The target is a Maf-like protein.

Target sequence: MKIMILGSMSFSKEMMAAKAELERLGHVVNLPCDIDLHLGDNNLIDDLEKDLEHCKENQILRRCFNLLSESDAVLLLNYPKNRIDGYVGTSSLMELGIAYHLNKKIFIMNQIPDARTHRWAHEINVMEPVIINKNLNLIK

Starting nanobody (VHH), numbered sequentially along the chain: QVQLQESGGGLVQAGGSLRLSCVASGRSVSDNVMVWFRQAPGKERKFVAAIYRDVTLYAESVKGRFTISRDNAKNTVHLQMNSLKPEDTAVYYCHSYDEETKKGYWGKGTQVTVSS

Predicted complex (target, then binder):
């Protein structure tokens, strides 16, 4: 399958490792469109003015949605971040919504948190994703 | 302390080749993402290539011409640059980001000049 990896750029190592293993399993894997710039300075995530200019100048959102539309499936990497196990950021949530609208297969690496403590997790449950619990062989 | 030292730059004619090296200390190239960037005069620093374990990434402008690799025994990353063009002229920087400390490490750069 053609798989687009989603997640926070804080997970760039995990994204590259997942790409390697999924390609070994016979998939075609795309990383987020902006991973190359974030590999140089992860603080770009926390500098909203700088990130906004970057995203506007490089059409990042448009490019990411186009890449998603060309994919068969998405794999969301939801590792711990900000004291949240199964962290999902706002941009990843938007991409999941687009994937769901386009009838793409939605896989999530780890269990998402209880929706009673994190309301955004309810929106993900509505999309009926497949939680793979680190088993990449479930992606088919 | 983490230090990154680039070498291998120089003057080369268009169509030629150069091999850049980045020796790291205080940080393992085998366990971290290692990145090459370049900066032409008056331009912003641009991504060239990255390596993590067996995964490589390339900017579209260098794909098929440049190859990033690593030598774990020497804690070194290489950038093999073939079919060089005048637009490849830049200072080339080795870079690595430490997620635990939230700190980026840059080498001092090595100049690559491609004459037409």
């Amino acid at each position: 399958m053609k798989i687009m990896i989603l997640g926070s750029m804080s997970f760039s190592k995990e994204m590259m490792a997942a790409k390697a293993e999924l390609e070994r399993l016979g998939h075609v894997v795309n990383l987020p469109c902006d991973i190359d710039l974030h590999l140089g300075d992860n603080n770009l995530i926390d500098d909203l003015e700088k990130d906004l200019e970057h995203c506007k100048e490089n059409q990042i959102l448009r490019r990411c949605f186009n890449l998603l539309s060309e994919s068969d499936a998405v794999l969301l990497l939801n590792y711990p971040k900000n004291r949240i196990d199964g962290y999902v950021g706002t941009s990843s949530l938007m991409e999941l919504g687009i994937a769901y609208h386009l009838n793409k297969k939605i896989f999530i690496m780890n269990q998402i948190p209880d929706a009673r403590t994190h309301r955004w997790a309810h929106e993900i449950n509505v999309m009926e994703p497949v939680i793979i619990n680190k088993n990449l062989n479930l992606i088919k | 302390q983490v230090q990154l030292q680039e070498s291998g730059g120089g003057l080369v004619q268009a169509g030629g080749s150069l091999r850049l090296s980045c020796v790291a200390s205080g940080r393992s190239v085998s366990d971290n993402v290692m990145v090459w960037f370049r900066q032409a005069p008056g331009k912003e620093r641009k991504f060239v290539a990255a390596i993590y374990r067996d995964v490589t990434l390339y900017a579209e402008s260098v794909k098929g011409r440049f190859t990033i690799s690593r030598d774990n025994a020497k804690n070194t990353v290489h950038l093999q640059m073939n079919s060089l063009k005048p637009e490849d002229t830049a200072v080339y920087y080795c870079h690595s980001y430490d997620e635990e400390t939230k700190k980026g490490y840059w080498g001092k750069g090595t100049q690559v000049t491609v004459s037409s």

All structures and effects on binding described here are computed, and none has been tested by experiment.

## Design 1: V29->S

Imagine a binder that differs from the starting nanobody only by V29->S. How would its affinity compare?

Prediction: Higher affinity. Neither valine nor serine at this CDR1 position keeps in contact with the target, and binder L57 loses its packing against target M16, so the contacts do not explain the gain. This design becomes the template, the best so far, on which further changes are made.

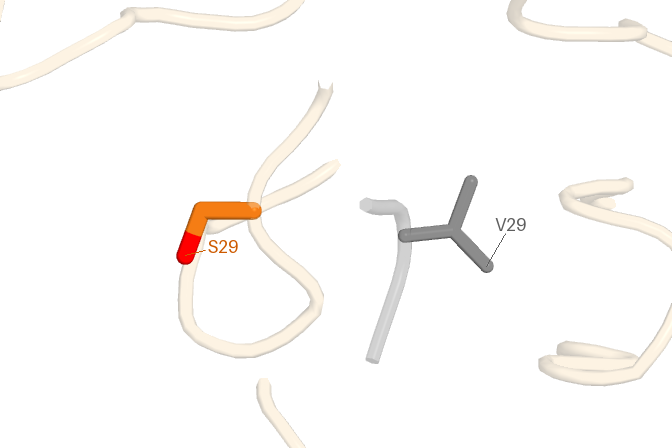
V29->S, with the old binder laid onto the new pose, the old side chain gray and the new one orange; target residues, blue in other close-ups, are too distant to appear. These views use one predicted model apiece and draw its polar contacts as dashes; only those that persist from model to model count as bonds in the text.

## Design 2: Y97->H

Should Y97->H be considered a gain-of-binding change?

Prediction: No, it loses binding. In CDR3, tyrosine rests against target N42, whereas histidine forms a hydrogen bond to it. The bond may not make up for losing the larger ring's packing. The template keeps Y97.

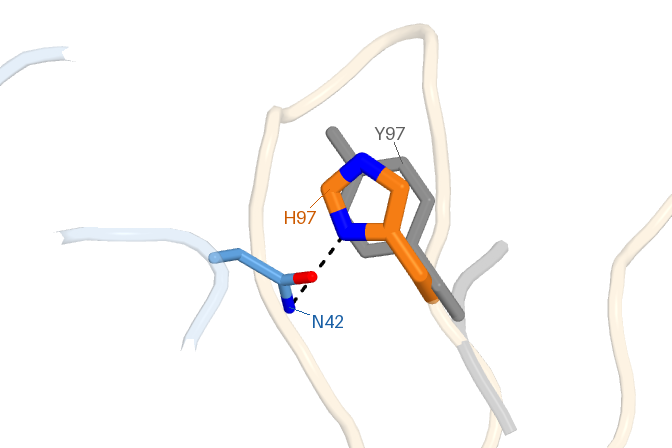
Y97->H beside target N42.

## Design 3: A50->I

Does A50->I impair binding to the target?

Prediction: Yes, severely. This CDR2 alanine only grazes target M16 and L39, and with isoleucine the binder cannot be placed reliably. The space is probably too tight for a larger, branched side chain. A50 stays.

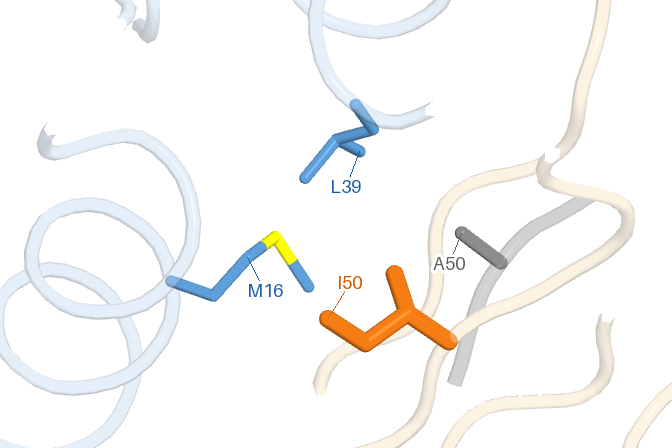
A50->I with target M16 and L39.

## Design 4: Y52->R

Suppose the template receives only Y52->R. What happens to its affinity?

Prediction: Much lower affinity. The CDR2 tyrosine lies against target K13 and M16, while the arginine design has no dependable bound arrangement. A likely reason is that it removes an aromatic surface from the methionine and brings positive charge near the lysine. Y52 is retained.

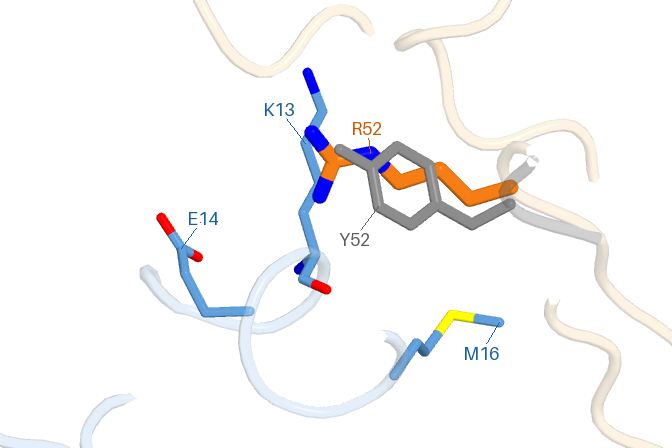
Y52->R laid onto the earlier design's pose, with target K13, E14 and M16.

## Design 5: G104->D

Does G104->D count as a gain-of-binding change?

Prediction: Yes, it gains binding. The CDR3 glycine has no lasting target contact. Aspartate packs against target D41 and makes hydrogen bonds to target N42, including its backbone. Binder Y97 and the backbone of binder K102 also gain hydrogen bonds to target N43, and binder L57 meets target K19. These additions seem to outweigh the repulsion between the two nearby aspartates. The template now carries V29->S+G104->D.

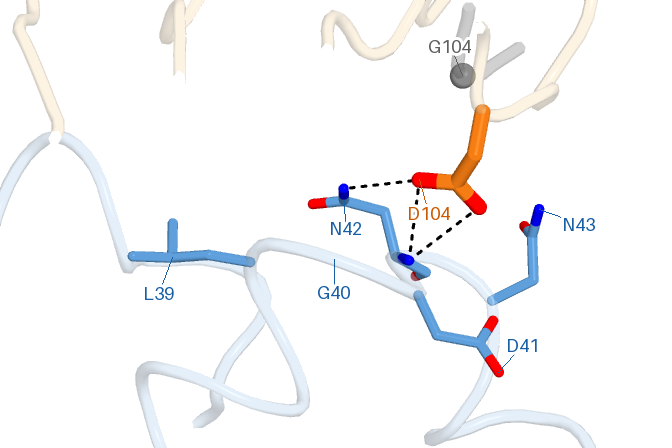
G104->D next to target L39, G40, D41, N42 and N43.

## Design 6: D104->A

Does D104->A weaken binding?

Prediction: Yes, binding is impaired. Alanine gives up the aspartate's contacts with target D41 and N42. Both hydrogen bonds to target N43 disappear too, as does the packing of binder H95 against target G40. This suggests that aspartate's polar group matters here, beyond simply replacing a flexible glycine. D104 stays.

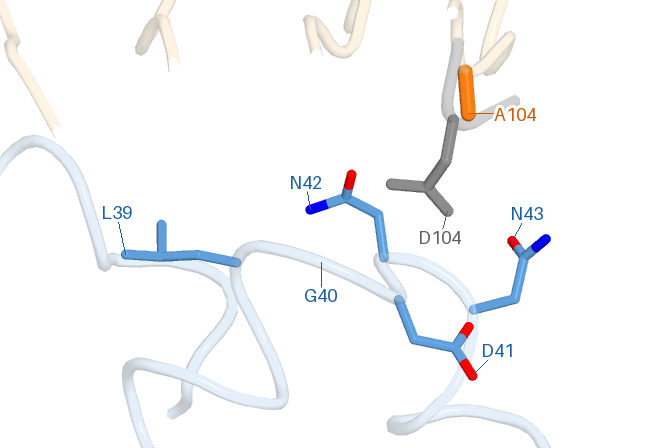
D104->A with the target stretch from L39 to N43.

## Design 7: L57->E

Picture the template with L57->E as its only difference. How does affinity compare?

Prediction: Far lower affinity. This CDR2 leucine sits against target K19 and L31, and with glutamate no convincing complex emerges. Although glutamate could in principle pair with the lysine, losing hydrophobic packing and putting a charge beside target L31 probably costs more. The template keeps L57.

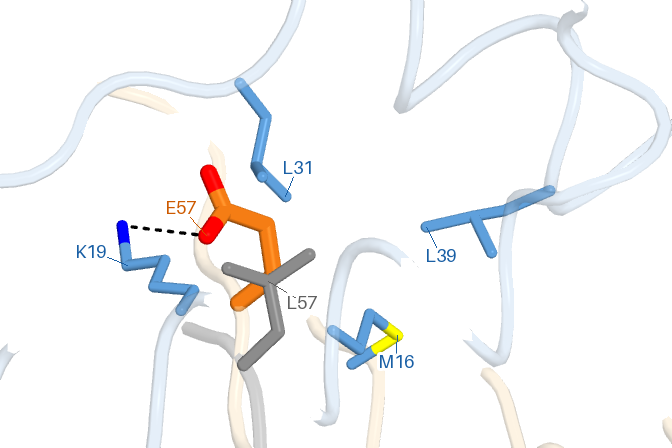
L57->E among target M16, K19, L31 and L39.

## Design 8: V33->W

Is V33->W a change that gains binding?

Prediction: No, it loses a great deal. The CDR1 valine fits against target K13 and M16, but the tryptophan design finds no reliable position on the target. Both side chains are hydrophobic, so the bulk of the double ring is the likely problem. V33 remains.

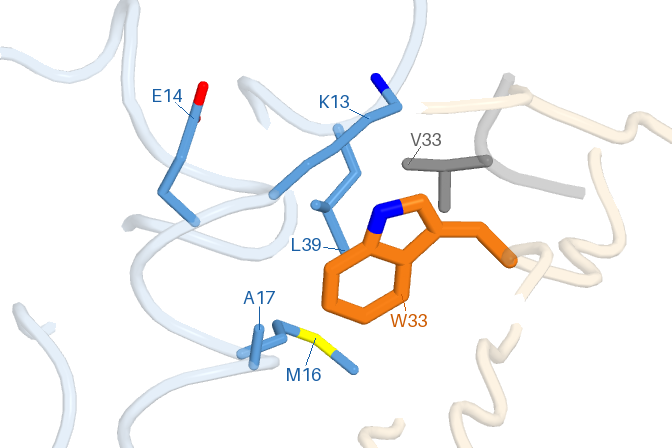
V33->W with target K13, E14, M16, A17 and L39.

## Design 9: T56->I

Is binding impaired by T56->I?

Prediction: Yes, it is. Neither residue at this CDR2 position holds a target contact. Elsewhere, hydrogen bonds are lost between binder H95 and the backbone of target L39, and between binder Y97 and target N43. The effect appears indirect, by a route the contacts do not reveal. T56 is kept.

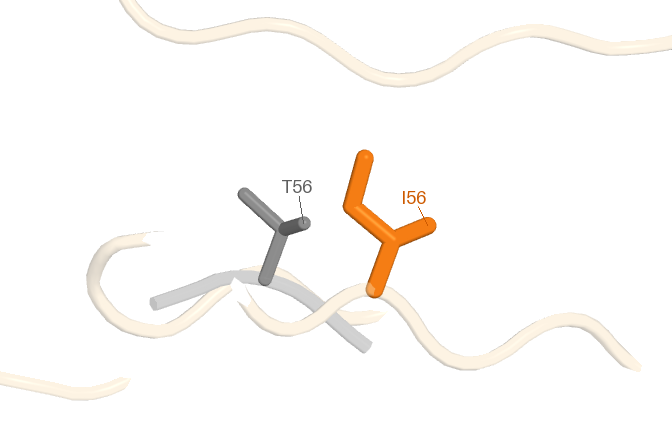
T56->I, with no target residue near enough to draw.

## Design 10: K102->R

Imagine changing the template only by K102->R. Where does its affinity stand?

Prediction: Lower than the template's. The CDR3 lysine uses its backbone to hydrogen-bond to target N43; arginine instead forms a salt bridge with target E14, and the binder shifts. Binder Y52 moves from target K13 to A17 and A20, and binder R53 pairs with target E21. Binder D31 loses its backbone hydrogen bond to target K13, and binder L57 leaves target K19. The new salt bridges apparently do not repay these losses, and K102 stays.

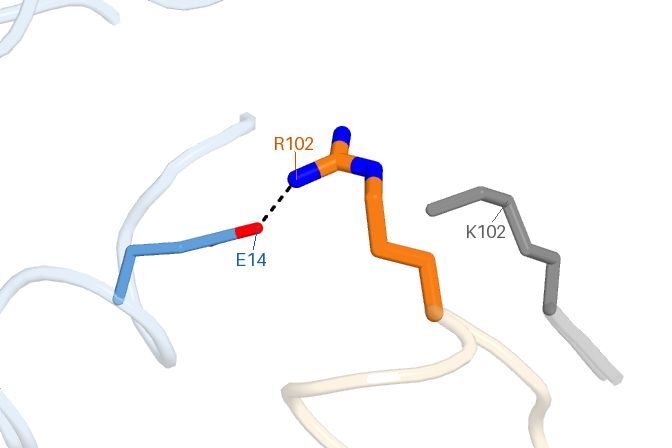
K102->R near target E14, with the old binder laid onto the new pose.

## Design 11: D104->R

Should D104->R be classed as a gain in binding?

Prediction: No, binding drops sharply. Aspartate contacts target D41 and N42, whereas arginine leaves the binder without a trustworthy placement. A positive charge looks complementary to target D41, but the long side chain may not fit against this loop or reproduce the hydrogen bonds. Crowding would also account for the milder loss with alanine. The template retains D104.

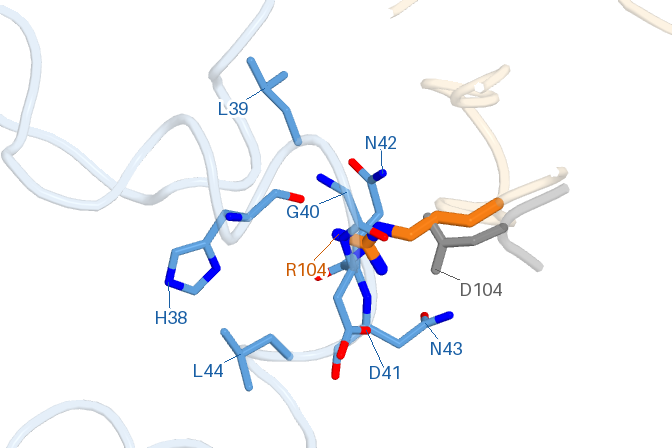
D104->R laid onto the earlier design's pose, with target residues H38 through L44.

## Design 12: E99->L

Does E99->L impair the binder's hold on the target?

Prediction: No, it improves binding. In CDR3, glutamate's salt bridge with target K13 gives way to leucine packing against target E14 and A17. The binder shifts: its Y52 moves from target K13 to A17 and A20, and its framework E44 forms a salt bridge with target K50. Binder D31 loses its backbone bond to target K13, and binder L57 its contact with target K19.

Much of this rearrangement also accompanies K102->R, so the benefit plausibly comes from leucine covering the helix surface, perhaps helped by the new salt bridge. The template becomes V29->S+G104->D+E99->L.

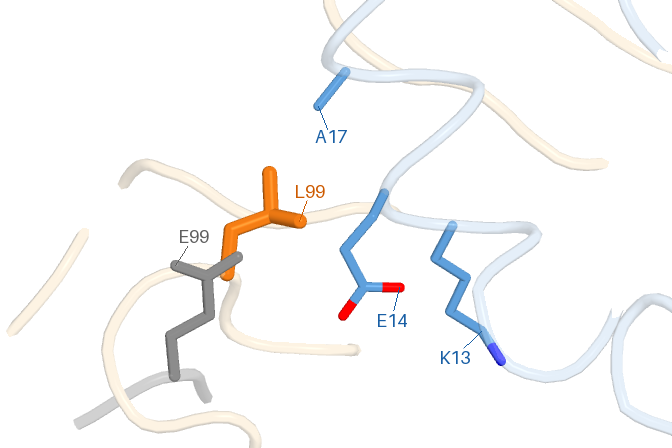
E99->L with target K13, E14 and A17, the old binder laid onto the new pose.

## Design 13: V33->E

Consider a design that differs from the template only by V33->E. How would its affinity compare?

Prediction: Much lower affinity. Like valine, glutamate lies against target K13 and M16, but it forms no salt bridge with the lysine. Binder E44, L57 and Y97 lose contacts with target K50, L39 and E14, respectively. Burying a charge beside methionine is probably costly. With the tryptophan result, this points to a site suited to a small, nonpolar residue. V33 stays.

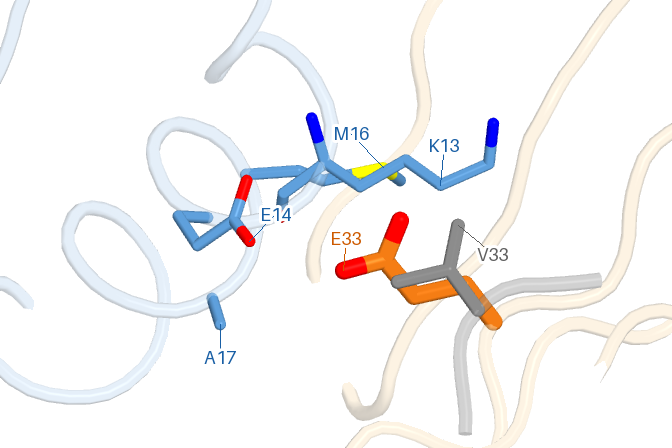
V33->E beside target K13, E14, M16 and A17.

## Design 14: V55->Y

Does V55->Y qualify as a gain-of-binding change?

Prediction: No, it brings a large loss. Both residues at this CDR2 position touch target M16, K19 and A20. With tyrosine, however, binder Y52 and L57 both come away from target M16, and L57 also leaves target L31. The larger ring seems to keep its own contacts at its neighbours' expense. V55 is retained.

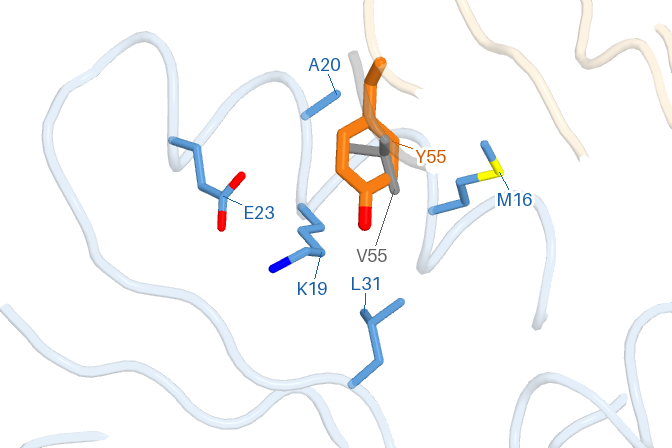
V55->Y among target M16, K19, A20, E23 and L31.

## Design 15: D54->T

Does D54->T harm binding?

Prediction: No; binding is left about the same. The CDR2 aspartate only brushes target A20, and threonine is just as lightly in touch with target E23. This position probably contributes little with either residue. The template is unchanged.

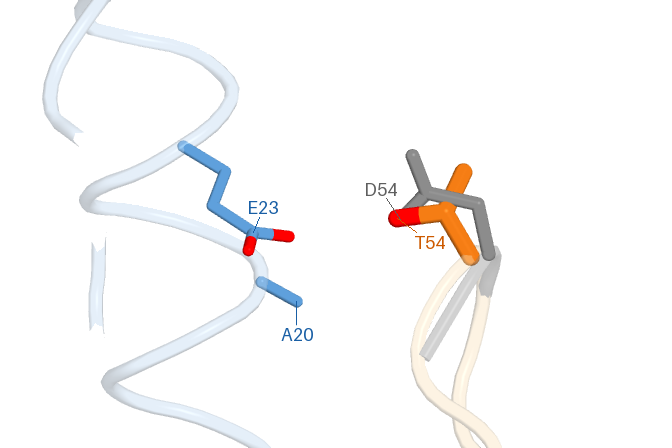
D54->T near target A20 and E23.

## The best design and what the target favors

The best design is design 12, V29->S+G104->D+E99->L, which is predicted to bind far better than the starting nanobody.

Final sequence: QVQLQESGGGLVQAGGSLRLSCVASGRSSSDNVMVWFRQAPGKERKFVAAIYRDVTLYAESVKGRFTISRDNAKNTVHLQMNSLKPEDTAVYYCHSYDLETKKDYWGKGTQVTVSS

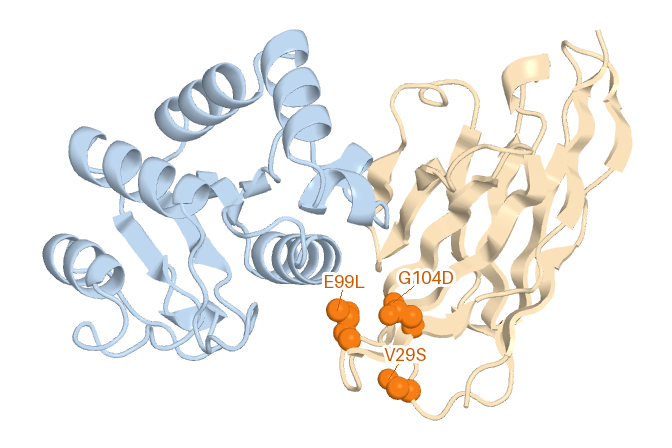
The final complex, with the target pale blue, the binder pale orange and the side chains that differ from the start as orange spheres.

The predictions favor close, largely nonpolar packing on the target helix around M16. Binder V33, A50, Y52, V55 and L57 all meet that methionine, while framework F37 and F47 cover target L39. The preferred side chains are compact and nonpolar at binder positions 33, 50 and 55, aromatic at 52, and leucine at 57 and 99. Around them, binder R53 forms a salt bridge with target E21, and binder Y97 and K102 make polar contacts with target E14.

The predictions also favor tyrosine over histidine at binder position 97, lysine over arginine at 102, and serine at 29 and threonine at 56, although those two hold no target contact. Aspartate is the best residue tried at 104, but its contacts with target D41 and N42 are not part of the final modelled interface.

The changes to avoid are added bulk at binder positions 33, 50 and 55, charge at 33, 52 and 57, and arginine at 104. A nearby opposite charge on the target is not enough reason to add a charged residue; the predictions favor preserving the fit around target M16 and extending the packing toward target A17.